The target was an orphan protein from Alteromonadales.

Target sequence: MCVLSIIQSEVVDDTNIELLQDKLNHYLCYILDGQLEKEEPHKYALPKRIELIIGHTQTDTLTNFLEQLVPILSSENISFVLKTE

Starting nanobody (VHH), numbered sequentially along the chain: QVQLVESGGGLVQAGGSLRLSCAASGRTSIINLMGWYRQAPGKQRELVAAINGDGSTAYGDFVKGRFTISRGNAKNTVYLQMNSLSVEDTAVYYCAANYLQLGSLPRATESQFHYWGQGTQVTVSS

In silico complex, binder last:
């Protein structure tokens, strides 16, 4: 399993959801635009998973974001896991 | 990788209409944010229109209802219908895109767009 982790220590709400989105876009570019394949071809051949690790209550903003995100990731065979610490 | 190719630009009389198209190729299934920017000579590039995956749209203030962004059913094409054109609309129009823009209307800051087309010239004559 090729796992890419995001640790989000701040509560995710409307004021900072774009920062989380930027981190996700960076990982998607890394996975899908050839960089992962070039740098770590053995990991590129494995199933890919993005993990979001939060230390706080899941807000409505985050819930709505994840509901839209997961189907998009699944369309590229990227699984997603939300973890609480 | 994603590549963007614009078409539909050209010369048009003031008061006329044009329809721009942008075709995305490559990994287009997850392109969620698409939009149009324009740049006139000597000016900064500015947002014309953006559309996200749920169909929410944003427009630059100068559009004033004259332009409409829309997306093809295949989600790899975006259109800009431009009506009531004036000489002030003369510019190079760029298609732009990124993977994610979820949960809110596009903010359309230039830095949110990872992929850019080469641009298509629109010239409005009086």
């Amino acid at each position: 399993m090729c796992v890419l982790s995001i640790i989000q220590s701040e509560v995710v709400d409307d004021t900072n959801i774009e920062l989380l989105q930027d981190k996700l876009n960076h990982y998607l570019c890394y996975i899908l635009d050839g960089q992962l394949e070039k740098e770590e071809p053995h990991k590129y051949a494995l199933p890919k998973r993005i993990e979001l690790i939060i230390g706080h209550t899941q807000t409505d903003t985050l819930t709505n974001f994840l509901e839209q995100l997961v189907p998009i990731l699944s369309s590229e065979n990227i699984s997603f896991v939300l973890k609480t610490e | 990788q994603v590549q963007l190719v614009e078409s539909g630009g050209g010369l048009v009389q003031a008061g006329g209409s044009l329809r721009l198209s942008c075709a995305a190729s490559g990994r287009t299934s997850i392109i969620n944010l698409m939009g149009w920017y324009r740049q006139a000579p000597g000016k900064q590039r500015e947002l014309v229109a953006a559309i996200n995956g749920d169909g929410s749209t944003a427009y630059g203030d100068f559009v004033k209802g004259r332009f409409t962004i829309s997306r093809g059913n295949a989600k790899n094409t975006v259109y800009l219908q431009m009506n009531s054109l004036s000489v002030e609309d003369t510019a190079v129009y760029y298609c732009a895109a990124n993977y994610l823009q979820l949960g809110s209307l596009p903010r359309a800051t230039e830095s949110q767009f990872h992929y850019w087309g080469q641009g298509t010239q629109v010239t409005v004559s009086s």

All structures and binding effects described here were computed, and experiments would be needed to confirm them.

## Round 1: Arg27Lys

With Arg27Lys, in the binder's CDR1, predicted binding was essentially unaffected. Arg27 had formed a salt bridge with target Glu76 and rested against target Leu32. Lysine kept the salt bridge but lost the Leu32 contact, which suggested that this packing added little. The starting design remained the current lead.

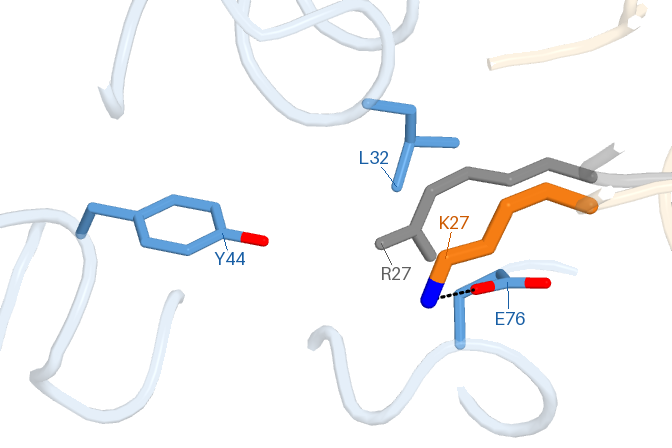
Arg27Lys, with the old side chain in gray, the new one in orange, and target residues Leu32, Tyr44 and Glu76 in blue. Here and below, any dashes link polar atoms that lie close in one sampled model; the discussion ignores those that don't recur across predictions.

## Round 2: Leu100Tyr

In the Leu100Tyr variant, predicted recognition of the target was far poorer than in the current lead. Leu100, in CDR3, had nestled among target Gln21, Leu24, Asn25, Leu28, Leu69 and Ile72, with a backbone hydrogen bond to Asn25. The variant could not be placed reliably on the target. A bulky ring with a polar hydroxyl probably did not fit this largely aliphatic pocket, and the replacement was dropped.

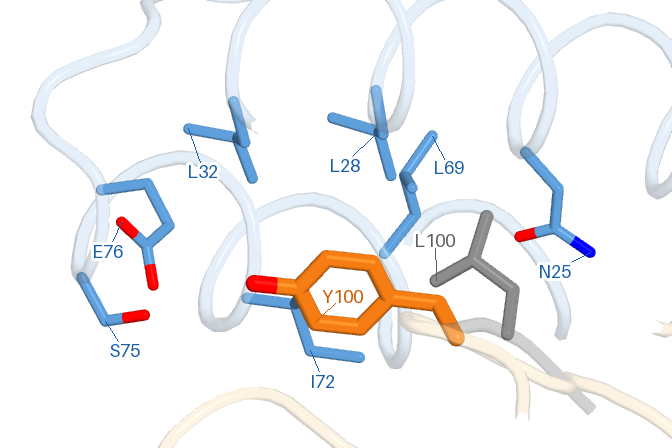
Leu100Tyr, shown with target residues including Asn25, Leu28, Leu69 and Ile72.

## Round 3: Tyr99Leu

Tyr99Leu, in CDR3, was predicted to make the nanobody a looser binder than the current lead. Tyr99 had lain against target Leu28, Cys29 and Leu32 while hydrogen bonding to target Asp33. No dependable binding geometry emerged for the variant. Leucine is hydrophobic but shorter and has no polar tip, so loss of the bond to Asp33 was a plausible cause. Tyr99 was retained.

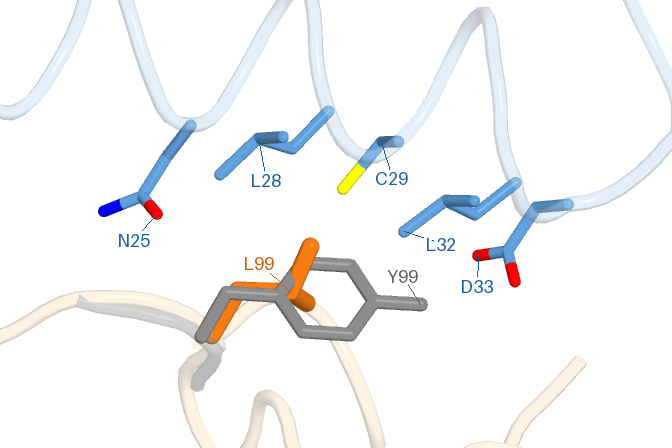
Tyr99Leu beside target Asn25, Leu28, Cys29, Leu32 and Asp33.

## Round 4: Tyr115Arg

The computed verdict on Tyr115Arg, in CDR3, was roughly unchanged binding. Tyr115 had packed against target Asp33 and hydrogen bonded to it. Arginine kept the packing and formed a salt bridge instead, and binder Tyr99 also came to rest against Asp33. Either kind of partner seemed to satisfy the carboxylate from this position, and the current lead stood.

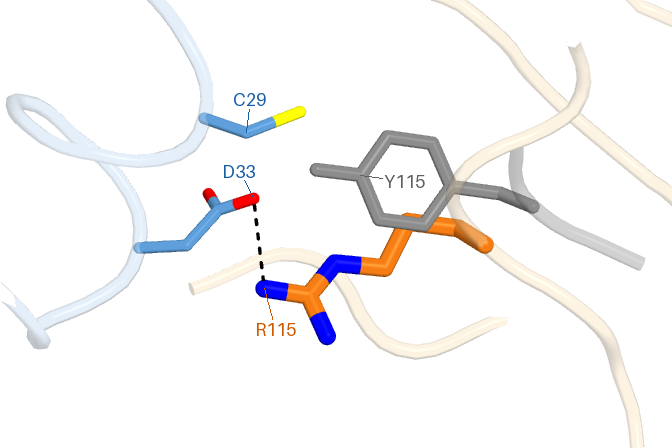
Tyr115Arg with target Cys29 and Asp33.

## Round 5: Leu100Met

For binding to the target, Leu100Met was predicted to be detrimental. Leucine had filled the pocket lined by target Leu24, Leu28, Leu69 and Ile72, whereas the placement of the methionine variant was uncertain. Methionine is similarly sized and nonpolar, but unbranched and more flexible, so the pocket appeared to select for shape as well as hydrophobicity. The replacement was not kept.

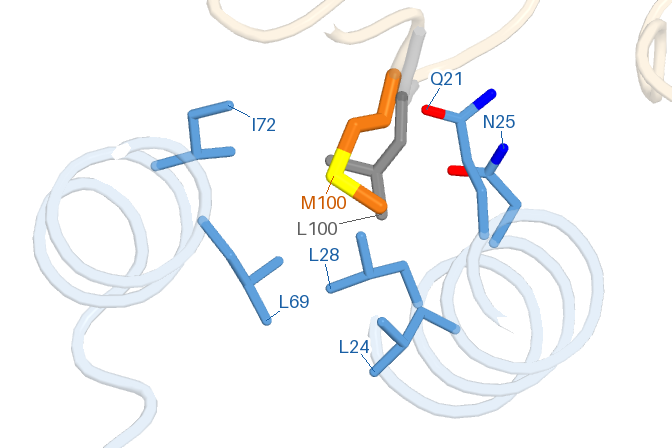
Leu100Met among target Gln21, Leu24, Asn25, Leu28, Leu69 and Ile72.

## Round 6: Gln101Asn

With Gln101Asn, in CDR3, modelled binding stayed about the same. The shorter amide preserved the hydrogen bond that glutamine had made to target Gln21, which probably explained the tolerance. Binder Asn98 gained a contact with target Asn25, to no evident advantage, and the current lead was unchanged.

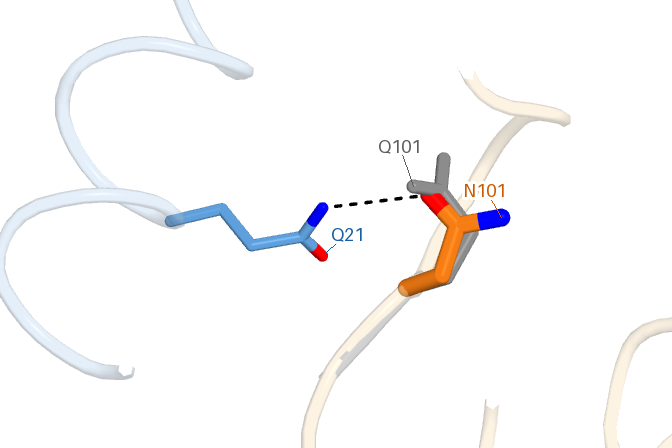
Gln101Asn next to target Gln21.

## Round 7: Leu102Gly

In the Leu102Gly variant, computed recognition of the target was poorer than in the current lead. Leu102, in CDR3, had covered target Phe65, Gln68, Leu69 and Ile72, and its backbone had hydrogen bonded to target Gln21. The variant gave no trustworthy bound arrangement. Removing the side chain presumably uncovered this mostly hydrophobic patch and may also have loosened the loop. Leu102 stayed.

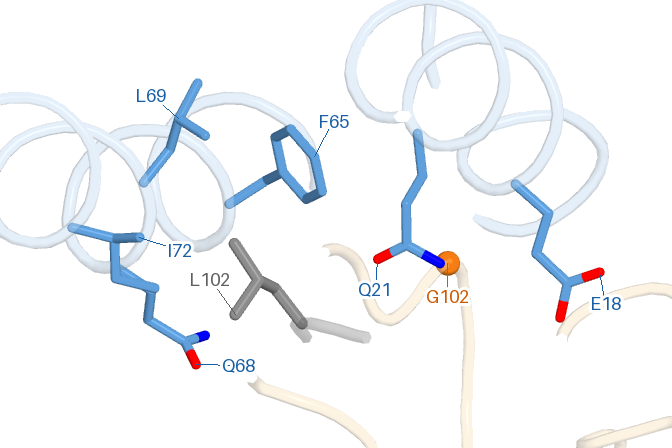
Leu102Gly, with the variant superimposed on the earlier design's pose, near target Gln21, Phe65, Gln68, Leu69 and Ile72.

## Round 8: Pro106Ser

Pro106Ser, in CDR3, was predicted to make the nanobody a tighter binder than the current lead. Neither proline nor serine touched the target consistently, so direct contacts did not explain the gain. Releasing proline's backbone constraint may have let the loop settle more comfortably. This variant became the current lead.

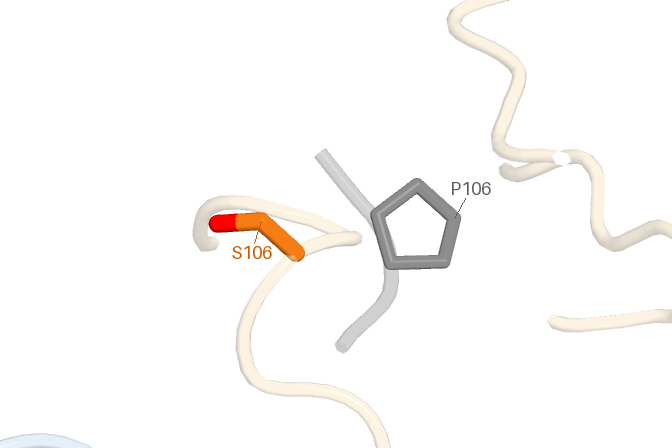
Pro106Ser, with the old binder superimposed on the new pose and no target residue near enough to be drawn.

## Round 9: Tyr99Gly

The predicted verdict on Tyr99Gly was greatly reduced binding. Tyrosine had spanned target Leu28, Cys29 and Leu32 and reached Asp33 with a hydrogen bond, while the glycine variant could not be positioned with any certainty. Glycine offers neither the packing surface nor the polar group, and its flexibility may have unsettled the neighbouring binder Leu100. The replacement was discarded.

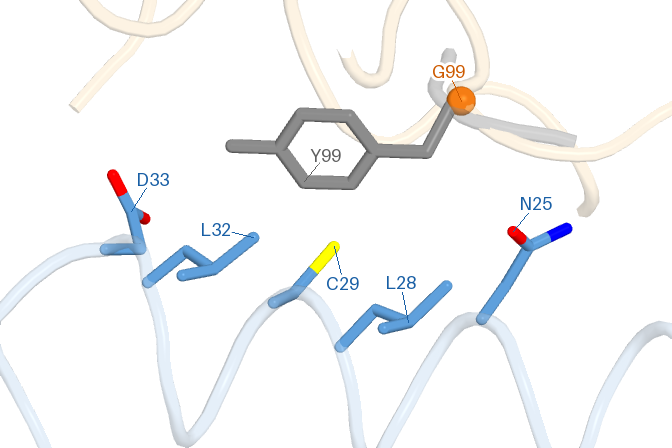
Tyr99Gly with target Asn25, Leu28, Cys29, Leu32 and Asp33.

## Round 10: Tyr115Arg

For predicted binding, Tyr115Arg, now made alongside Ser106, was about neutral. As in round 4, a salt bridge took the place of the hydrogen bond to target Asp33, packing there persisted, and binder Tyr99 gained packing against the same aspartate. The added charge again brought no clear benefit and was not carried forward.

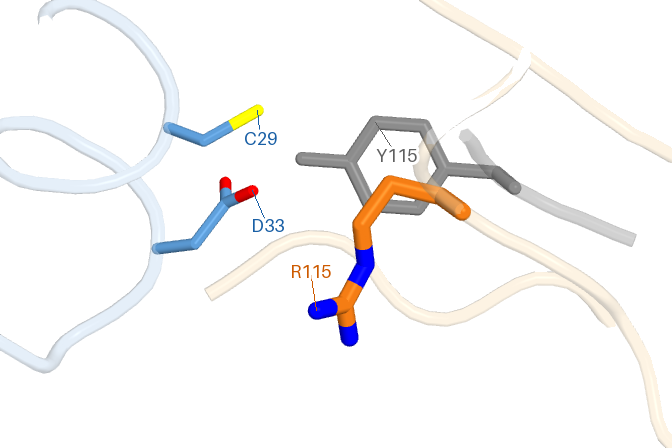
Tyr115Arg beside target Cys29 and Asp33.

## Round 11: Leu100Tyr

When Leu100Tyr was repeated in the Ser106 background, predicted binding suffered severely. Leucine's contacts with target Leu24, Leu28, Leu69, Ile72 and their polar neighbours again gave way to a poorly defined complex. The change at binder position 106 had apparently made the ring no easier to accommodate, and the current lead kept Leu100.

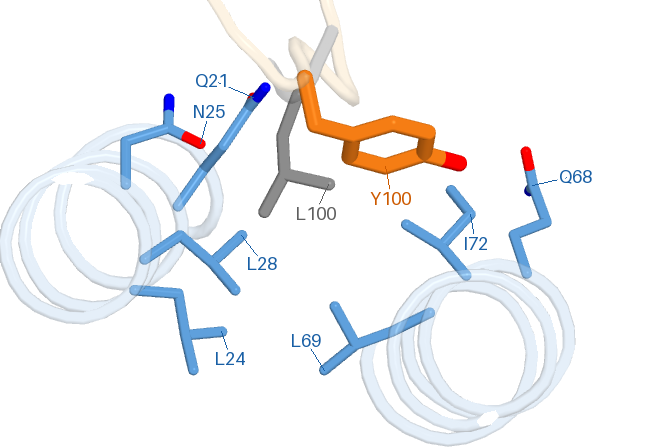
Leu100Tyr among target Gln21, Leu24, Asn25, Leu28, Gln68, Leu69 and Ile72.

## Round 12: Arg107Lys

In the Arg107Lys variant, modelled recognition of the target was about equal to that of the current lead. Arg107, in CDR3, had lain against target Glu18 and formed a salt bridge with it, whereas lysine only grazed that residue. The ion pair therefore seemed to contribute little, as is common where water competes for the charges. Arg107 was retained.

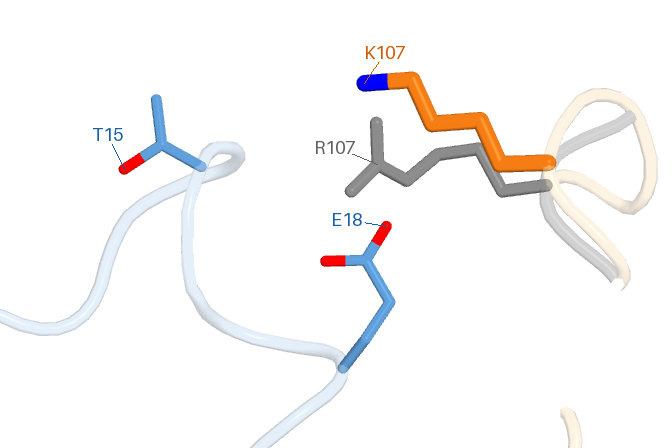
Arg107Lys with target Thr15 and Glu18.

## Round 13: Tyr99Arg

Tyr99Arg was computed to give a tighter binder than the current lead. Arginine preserved tyrosine's packing against target Leu28, Cys29 and Leu32 and exchanged the hydrogen bond to target Asp33 for a salt bridge. Elsewhere, binder Ser29 gained packing against target Glu76, and binder Tyr115 against target Cys29. Arginine probably suited this site because its aliphatic stem could lie along the nonpolar helix surface while its charged tip met the carboxylate. The variant, carrying Arg99 and Ser106, became the current lead.

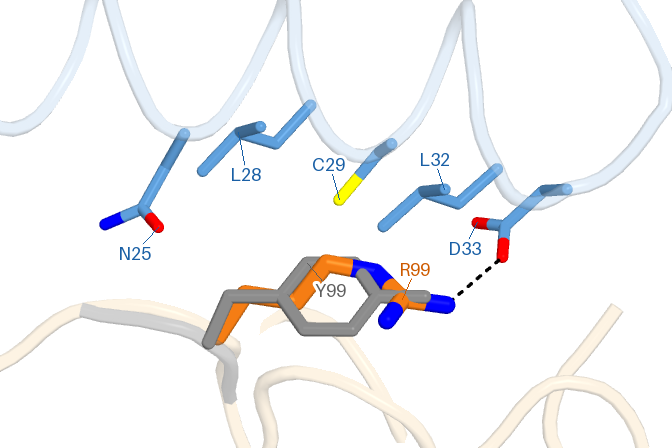
Tyr99Arg alongside target Asn25, Leu28, Cys29, Leu32 and Asp33.

## Round 14: Asp54Gly

The computed verdict on Asp54Gly, in CDR2, was improved binding. Neither residue made a lasting contact with the target, and the only change elsewhere was that binder Arg99 lost its packing against target Cys29, so the contacts did not account for the result. Glycine may have eased a turn in CDR2, or removing a negative charge may have helped against an acidic target. Gly54 joined Arg99 and Ser106 in the current lead.

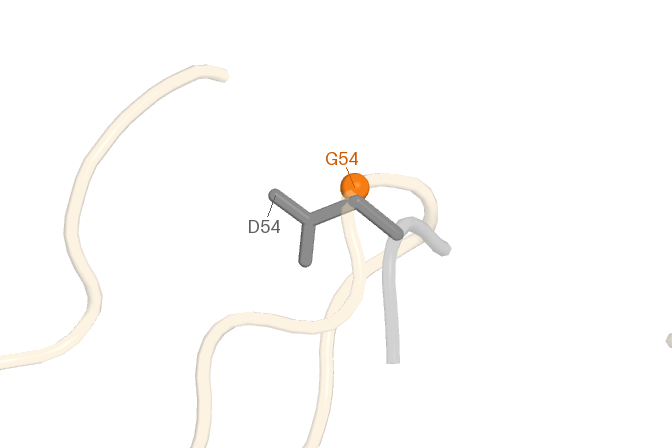
Asp54Gly, with no target residue close enough to be shown.

## Round 15: Gln101Tyr

For binding to the target, Gln101Tyr was predicted to be strongly detrimental. In the current lead, Gln101 only brushed target Gln21, and tyrosine made similarly faint contact with target Glu18 and Gln21. The losses lay elsewhere: the salt bridge from binder Arg27 to target Glu76, the packing of binder Arg99 against target Leu28, and that of binder Leu100 against target Ile72. Since asparagine had been tolerated earlier, the bulky ring may have shifted the loop or the binder's seating. The replacement was rejected.

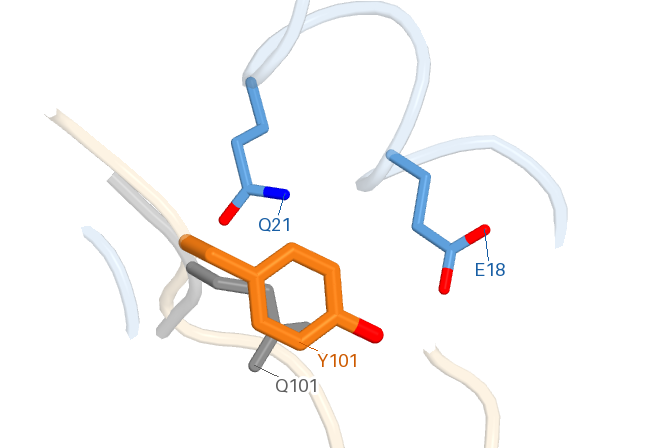
Gln101Tyr near target Glu18 and Gln21.

## Round 16: Asn98Asp

With Asn98Asp, in CDR3, computed binding suffered greatly. Asn98 had rested against target Asn25, and no reliable complex was obtained with aspartate. The two side chains are nearly identical in shape, which pointed to the new negative charge near an acidic target, or to the loss of the amide's hydrogen bond donor. Asn98 was kept.

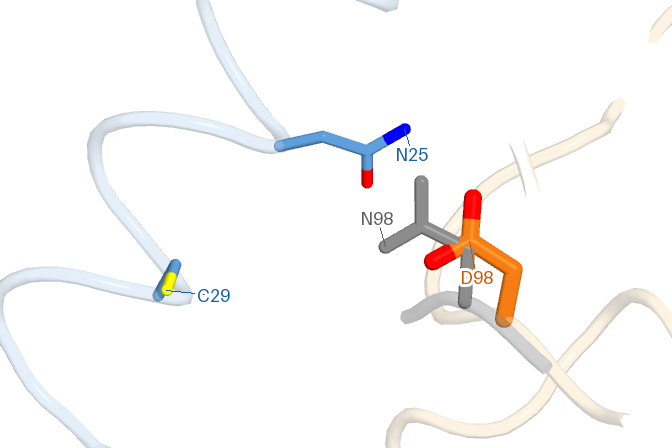
Asn98Asp with target Asn25 and Cys29.

## Round 17: Arg99Leu

In the Arg99Leu variant, predicted recognition of the target was far poorer than in the current lead. Leucine kept arginine's contact with target Leu28 and picked up Cys29, but lost both the Leu32 packing and the salt bridge to Asp33. Binder Ser29 and Tyr115 also lost the packing they had gained in round 13. Together with round 3, this suggested that hydrophobic contact alone was insufficient at binder position 99. The current lead was left as it was.

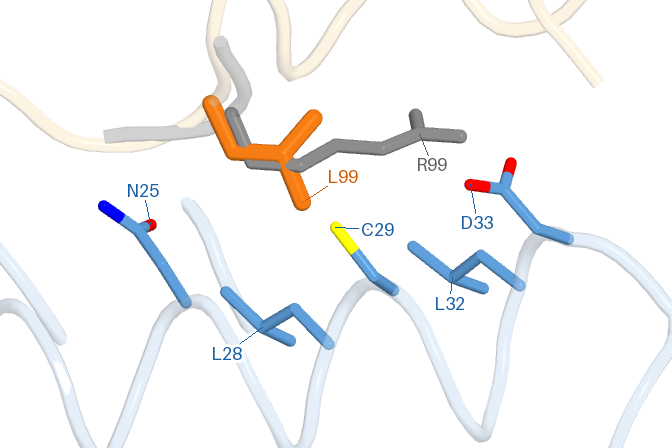
Arg99Leu beside target Asn25, Leu28, Cys29, Leu32 and Asp33.

## Final design

The best design overall carried Asp54Gly, Tyr99Arg and Pro106Ser. It was predicted to bind far better than the starting nanobody, and its interface was modelled with moderate confidence.

Final sequence: QVQLVESGGGLVQAGGSLRLSCAASGRTSIINLMGWYRQAPGKQRELVAAINGGGSTAYGDFVKGRFTISRGNAKNTVYLQMNSLSVEDTAVYYCAANRLQLGSLSRATESQFHYWGQGTQVTVSS

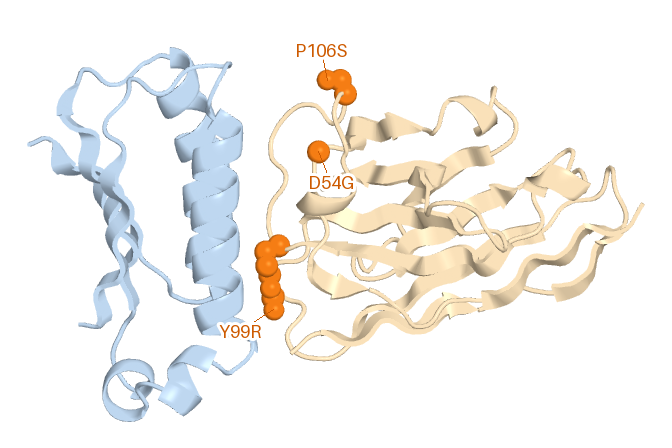
The final complex, with the target in pale blue, the binder in pale orange, and the replacements Asp54Gly, Tyr99Arg and Pro106Ser as orange spheres.

## What the predictions favored

The predictions favored a binder whose CDR3 covered the hydrophobic face of the target's helices and paired with the acidic residues around it. Binder positions 99, 100 and 102 carried the core of the interface. Position 99 did best with a long side chain that could lie over target Leu28 and Leu32 and bond to Asp33, with arginine ahead of tyrosine. Position 100 favored leucine, in the pocket formed by target Leu24, Leu28, Leu69 and Ile72. At position 102, leucine covered target Phe65, Gln68 and Leu69, although it was compared only with glycine.

The surrounding polar contacts were more permissive. Arginine or lysine served at binder position 27, opposite target Glu76, and at position 107, opposite target Glu18, while tyrosine or arginine served at position 115, opposite target Asp33. Binder Gln1, Ser29, Ile30 and His114 also touched the target but were never varied. Away from direct contact, binder Gly54 and Ser106 each improved predicted binding, for reasons that remained uncertain.

Within the binder, the predictions argued against leucine or glycine at 99, tyrosine or methionine at 100, and glycine at 102. Beside these core residues they favored neutral amides, with asparagine rather than aspartate at 98, and glutamine or asparagine rather than a bulky tyrosine at 101.